Scientist: The target is small nuclear ribonucleoprotein E from Ochrophyta: MPPKRVKKVMTLPINVIFSHLQKKSRVRLWLYEDSRLQIEGQIIGFDEYMNMVMDDAVEIDSKKNVRQEVGRILLKGDAVTMIQEAQPVRPAEVQPSGEQ

The starting design is a 74-residue minibinder: NLFGRPLTADEARRRLELIRAFFEANPDVAAEDVAFLMPFREVDELAERDPEVREAFRQLLDVLDRHGIEVDLQ

This is the structural model for those sequences.
């Protein structure tokens, strides 16, 4: 059954981020500088300029179809184009980060 | 301002283009599952002064309409 057309009212980006923080949801972030890279993780903090601290973060390279754990990171708000709720990750394909 | 700095017309156009490209590559994405880090009110103001931003904005809105999404600037 096709969904009905949905009218989406413009939502302030900070309210979107706050909602995800409150729900403790994992999100997928699409990056401005490189559309082939995404970051998935849990938002654990943010500020009024949309800078976000991500925990348990995974970098996704869609060109290589590879996931790499990057841990806890800070993302500047202007580095992100879109946020969506992430789908569960298949554990067998996640590569641990060797950040030494 | 939203990013701790003004949004330039060139950056607004590029961000609008990136969002449009996302929906073109992902035709089955549900409207309620995506949020844009895009200050559309500021973009609308830029579009009044810059024809290229205005055109990019109209192109994005066209793609969004095909996905059943309308942006209401109230």
């Amino acid at each position: 059954m096709p969904p009905k057309r949905v009218k989406k009212v413009m939502t302030l980006p900070i309210n979107v981020i706050f909602s995800h923080l409150q729900k403790k949801s994992r999100v997928r972030l699409w990056l401005y500088e490189d559309s082939r890279l995404q970051i998935e993780g849990q938002i654990i903090g943010f500020d009024e300029y949309m800078n976000m601290v991500m925990d348990d973060a995974v970098e996704i390279d869609s060109k290589k179809n590879v996931r790499q754990e990057v841990g806890r990171i800070l993302l500047k708000g202007d580095a992100v184009t879109m946020i969506q709720e992430a789908q569960p990750v298949r554990p067998a394909e996640v590569q641990p980060s060797g950040e030494q | 301002n939203l990013f701790g700095r003004p949004l330039t017309a060139d950056e607004a156009r590029r961000r609008l283009e990136l969002i449009r490209a996302f929906f073109e590559a992902n035709p089955d994405v549900a409207a309620e599952d995506v949020a844009f880090l895009m200050p559309f009110r500021e973009v609308d103001e830029l579009a009044e002064r810059d024809p290229e931003v205005r055109e990019a904005f109209r192109q994005l809105l066209d793609v969004l309409d095909r996905h059943g999404i309308e942006v209401d600037l109230q």

How does it sit?

Colleague: The structures and binding effects here are all predicted, not measured. The binder's A35 and L37 form backbone hydrogen bonds with target strand residues I83 and T81. Its first helix lies against target W30, Y32 and M82, its N-terminal loop reaches target M50 and D78, and its C-terminal region meets target R5, K7 and K8.

Scientist: How should D65E rank against the starting design?

Colleague: Level with it in predicted binding, so the start remains the current lead. D65, in the binder's third helix, forms a salt bridge with target R5. The longer glutamate keeps the charge but finds no lasting partner, suggesting that this bridge contributes little.

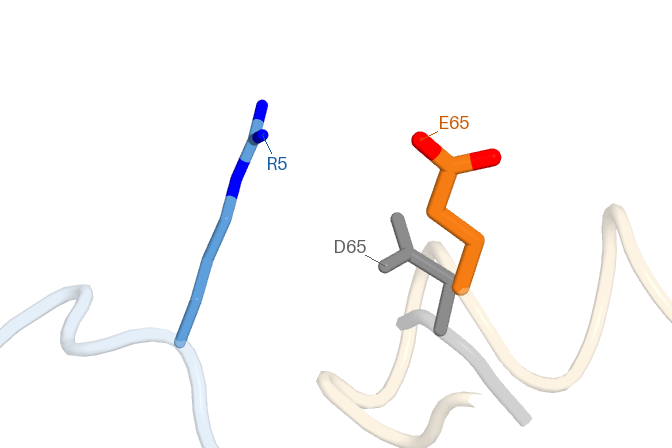
D65E near target R5, with the old side chain gray, the new one orange and target residues blue. These views use one predicted model apiece and draw its polar contacts as dashes; the description keeps to bonds found in a majority of the models.

Scientist: Could E11R give the binder a tighter hold?

Colleague: No, a looser hold is predicted. E11, in the binder's first helix, only grazes target Y32, yet with its charge reversed the candidate cannot be placed reliably. That faint contact doesn't explain the loss.

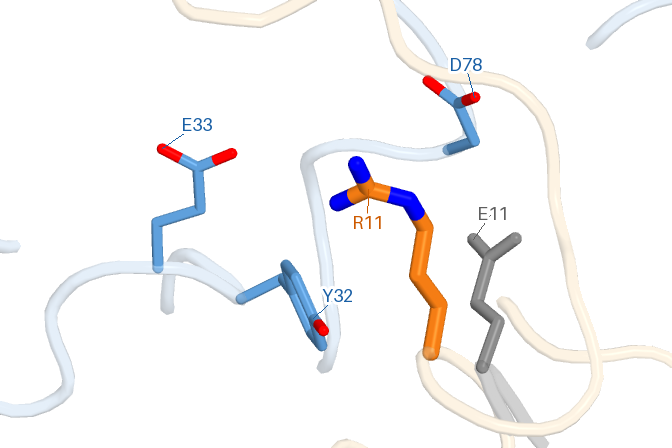
E11R with target Y32, E33 and D78.

Scientist: Would you expect G4V/I19L/A31Q to loosen the hold?

Colleague: Yes, it is predicted to loosen, and the binding arrangement becomes uncertain. The binder's loop residues G4 and A31 skim target Y49 and K8 respectively, while its helical I19 brushes target T81. Valine might restrict a loop that needs glycine's flexibility, but no mutation can be blamed individually.

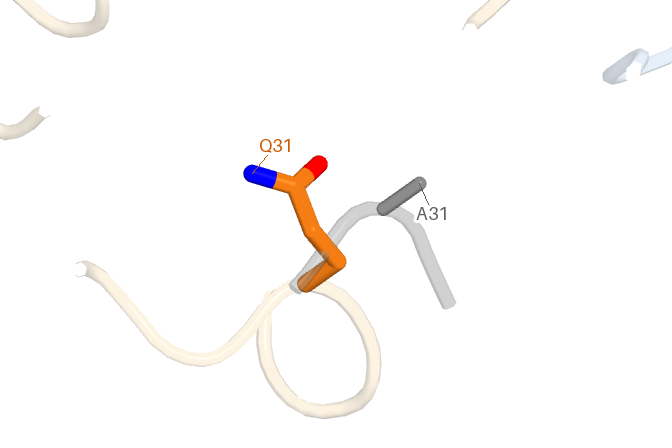
A31Q, with the candidate laid onto the earlier design's pose and no target residue close enough to draw.

Scientist: Is F22V worth synthesizing for tighter binding?

Colleague: Probably not; predicted binding looks unchanged. F22, in the binder's first helix, rests against target W30 and M82, and valine keeps both contacts. A smaller hydrophobic side chain apparently serves this nonpolar patch about as well as the ring.

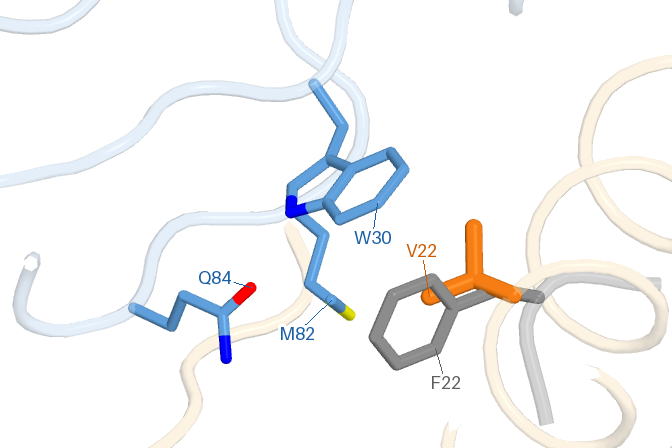
F22V with target W30, M82 and Q84.

Scientist: Which binds more tightly, R15T or the current lead?

Colleague: The lead does, by prediction. From the first helix, binder R15 lies against target Y32 and D78 and hydrogen-bonds to the latter's backbone. With threonine, no dependable complex emerges. This short, branched side chain probably cannot reach as far, and it is less suited to a helix.

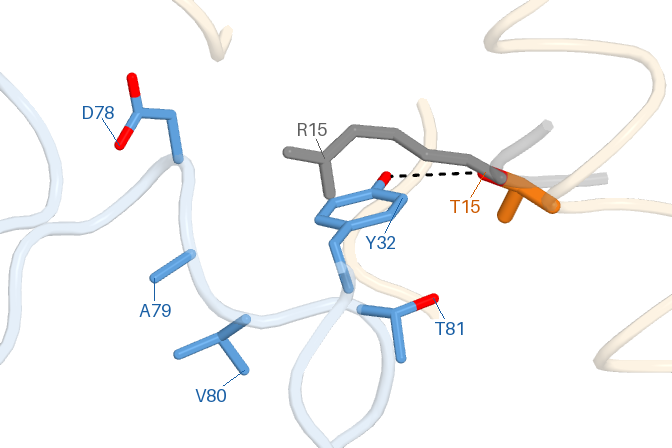
R15T with target Y32, D78, V80 and T81.

Scientist: Where does F3K rank against the lead?

Colleague: Below it in predicted binding. F3, in the binder's N-terminal loop, covers target G77 and D78, whereas lysine leaves the binder's position unresolved. A positive charge might seem a good partner for that aspartate, but the ring's broad face appears more useful.

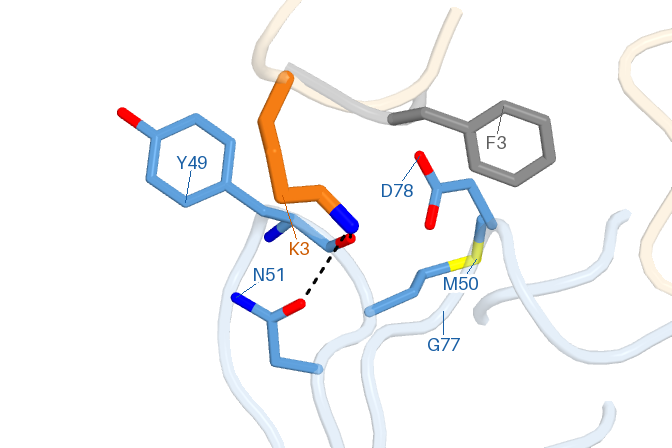
F3K with target Y49, M50, G77 and D78.

Scientist: Could R15M tighten the hold?

Colleague: No, the modelled hold is looser, with no trustworthy placement. Methionine is long and suits helices, but cannot donate arginine's hydrogen bond to the backbone of target D78. Taken with threonine, this suggests that the position needs arginine's charged, hydrogen-bonding tip.

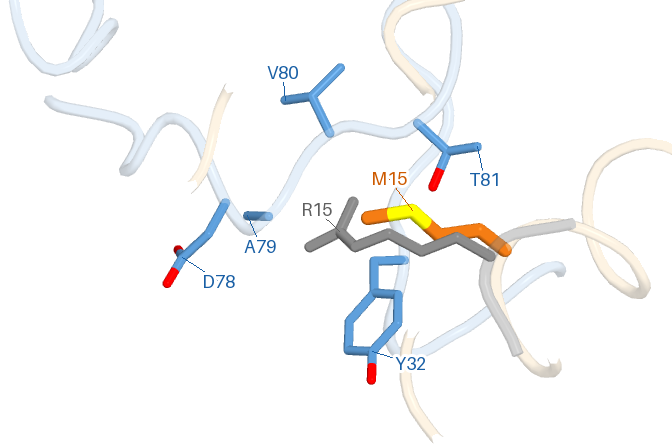
R15M with target Y32, D78, V80 and T81.

Scientist: Would you expect A35H to loosen it?

Colleague: No, the predicted hold is unchanged. Like alanine, histidine on the binder's strand touches target V16 and pairs with target I83 through the backbone, which may explain the tolerance. Binder R14 gains a hydrogen bond to target Y32 and binder L37 reaches target I17, without evident benefit.

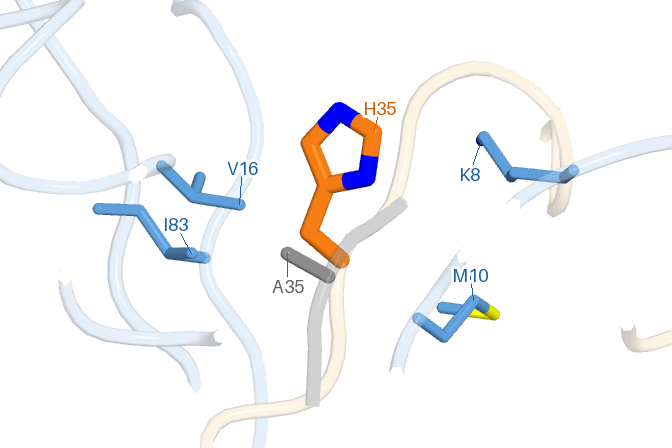
A35H with target K8, M10, V16 and I83.

Scientist: Is F3Y worth making if I want tighter binding?

Colleague: Probably not, as computed binding is similar. Tyrosine stays against target D78 but loses target G77, while binder E70 picks up target V9. Set beside lysine, this suggests that an aromatic ring is what matters here.

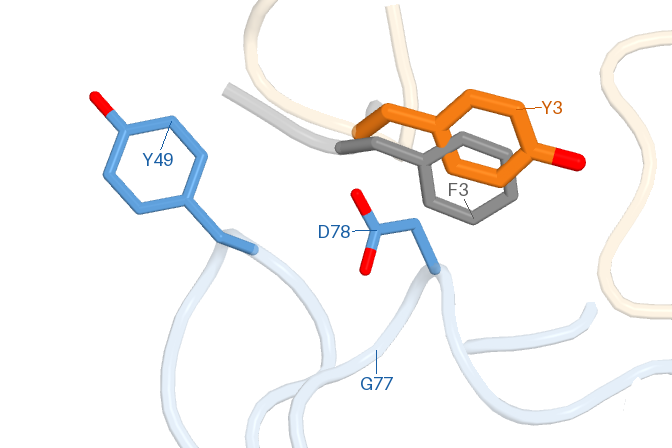
F3Y with target Y49, G77 and D78.

Scientist: Compare R5P with the current lead: which binds more tightly?

Colleague: The lead, still the starting design, is predicted to. Binder loop residue R5 rests on target D78 and forms a salt bridge with it. Proline removes the charge and constrains the backbone, and either could explain why the candidate has no convincing fit.

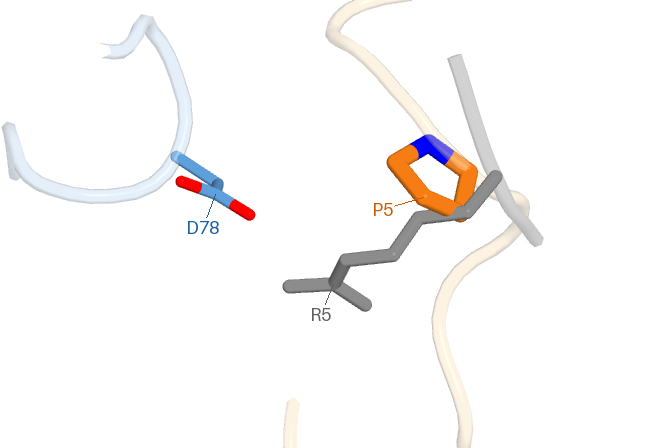
R5P near target D78, with the candidate laid onto the earlier design's pose.

Scientist: How should D10E rank?

Colleague: Above the lead in predicted binding, so it is carried forward. Neither aspartate nor glutamate at this first-helix position keeps in contact with the target. Nearby, binder E11 settles against target Y32, and binder R14 hydrogen-bonds to that tyrosine's backbone. Glutamate favors helices more than aspartate does, so the benefit may come from a steadier helix.

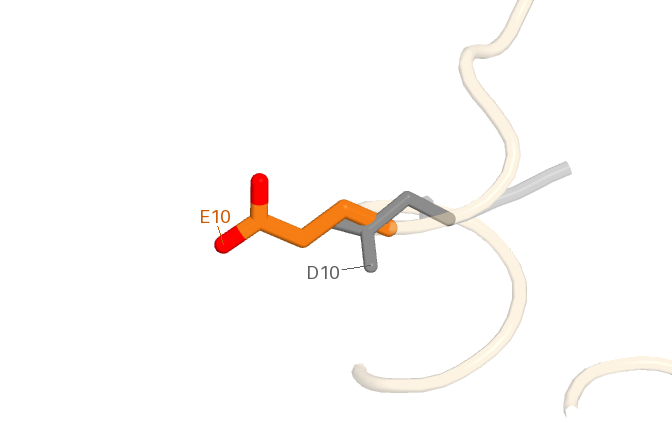
D10E, with no target residue close enough to draw.

Scientist: Could adding I69Y give a tighter hold?

Colleague: Yes, a tighter hold is predicted, and D10E/I69Y becomes the current lead. In the D10E design, binder loop residue I69 only brushes target K8 and V9. Tyrosine lies against that lysine, whose long hydrocarbon stem plausibly suits a ring. Binder F3 also gains contact with target M50, and binder E32 forms a salt bridge with target K8.

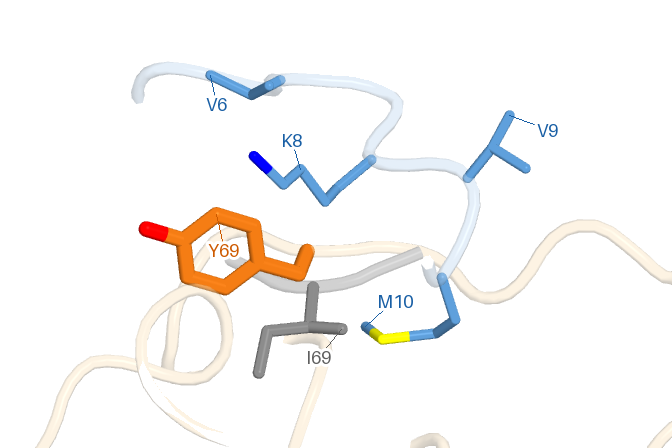
I69Y with target V6, K8, V9 and M10.

Scientist: Would L2P/F36A/Y69W loosen that hold?

Colleague: Yes, it is expected to loosen, so the lead stands. Proline preserves binder L2's contact with target M50. On the binder's strand, F36A keeps target M82 but gives up target M10, while Y69W shifts from target K8 to M10. Binder F3 loses target M50, although binder F22 gains target Q84 and binder F23 gains target M10 and M82. The new packing may not repay what is lost, but the mutations' effects can't be separated.

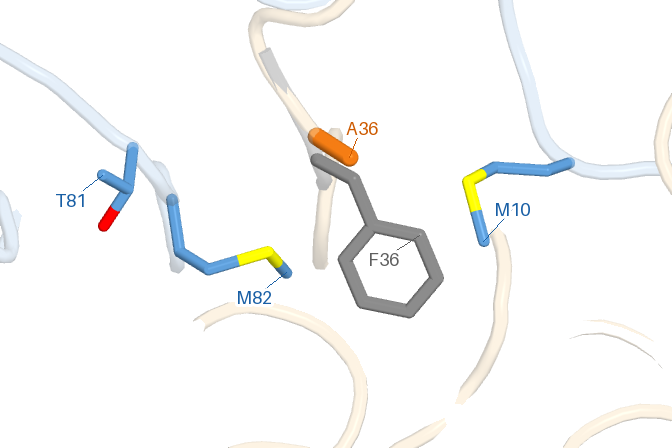
F36A with target M10, T81 and M82.

Scientist: Is L18H worth synthesizing for a stronger grip?

Colleague: Probably not; predicted binding is about the same, and the lead stays. In the binder's first helix, L18 touches target Y32. Histidine instead meets target W30, S35, T81 and M82, hydrogen-bonding to the threonine. Binder I19, V34 and F40 gain contacts too, but binder E32 loses its bridge to target K8 and binder D72 leaves target V9. The gains and losses may cancel.

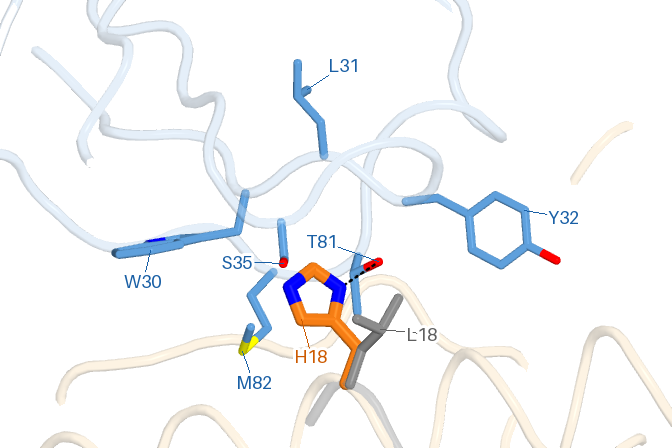
L18H with target W30, Y32, S35, T81 and M82.

Scientist: Which binds more tightly, E11R/R14N/L37F or the current lead?

Colleague: The lead, by a large predicted margin; the candidate has no reliable binding arrangement. In the lead, binder E11 grazes target Y32, and binder R14 lies against that residue and bonds to its backbone. Binder L37 sits among target M50, V80 and I83. E11R was already unfavorable alone, and asparagine may be too short to replace arginine, but each mutation's share is unknown.

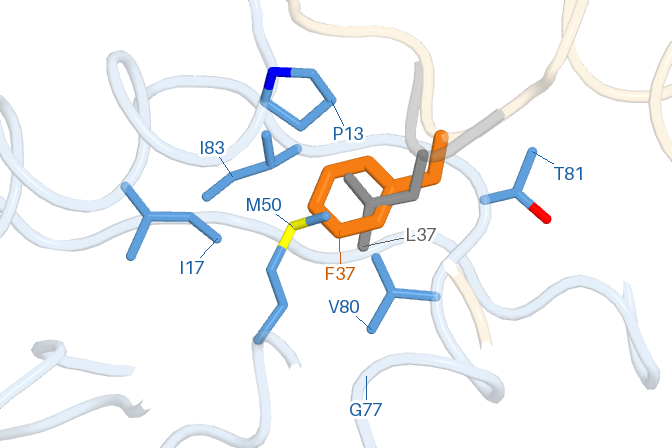
L37F with target P13, I17, M50, V80 and I83.

Scientist: How should L18H/L37F/V71P rank against the lead?

Colleague: Above it in predicted binding, so all three are kept. Binder F37 retains leucine's contacts and its backbone bond to target T81, while extending its packing to target P13, I17, M52, G77, T81 and M82. Binder H18 again trades target Y32 for the patch around target W30 and T81, and binder I19 settles against that threonine. Binder V71 only skims target M10, and proline lightly touches target V9 and M10.

Fuller filling of a hydrophobic pocket is a plausible explanation, and L18H alone made little difference. However, proline could help by stiffening its loop, and L37F also appears in the much poorer previous candidate, so the credit belongs to the combination.

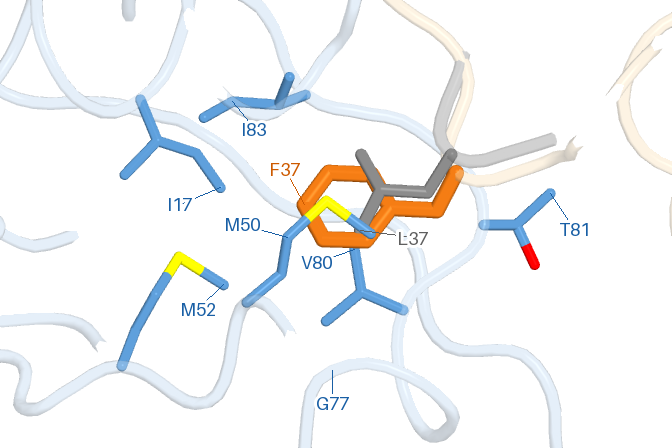
L37F with target I17, M50, M52, V80 and I83.

Scientist: Which design comes out best overall?

Colleague: D10E/L18H/L37F/I69Y/V71P, which is predicted to bind far better than the start and has a confidently modelled interface: NLFGRPLTAEEARRRLEHIRAFFEANPDVAAEDVAFFMPFREVDELAERDPEVREAFRQLLDVLDRHGYEPDLQ

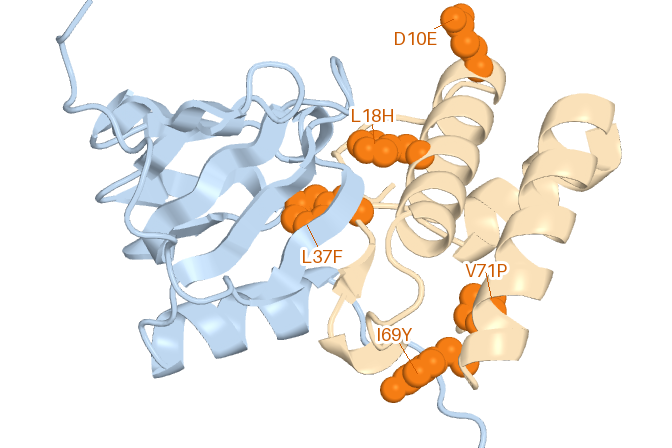
The whole final complex, with the target pale blue, the binder pale orange and side chains that differ from the start as orange spheres.

Scientist: So what does this target want from a binder?

Colleague: The predictions favor backbone pairing from binder positions 35 and 37 to target I83 and T81, surrounded by hydrophobic packing. In the best design, binder F36 covers target M10 and M82, and binder F37, introduced with H18 and P71, fills the pocket around target M50. Around target Y32 and D78, they favor arginines at binder positions 5 and 15 and an aromatic ring at 3, with binder R14 supplying further hydrogen bonds. They also favor glutamate at binder position 10 and tyrosine at 69, the latter beside target K8. Binder position 22 tolerates valine, and 35 tolerates histidine.

They argue against lysine at binder position 3, proline at 5, arginine at 11, and threonine or methionine at 15. G4V/I19L/A31Q, L2P/F36A/Y69W and E11R/R14N/L37F are disfavored as combinations, which doesn't rule out every mutation within them.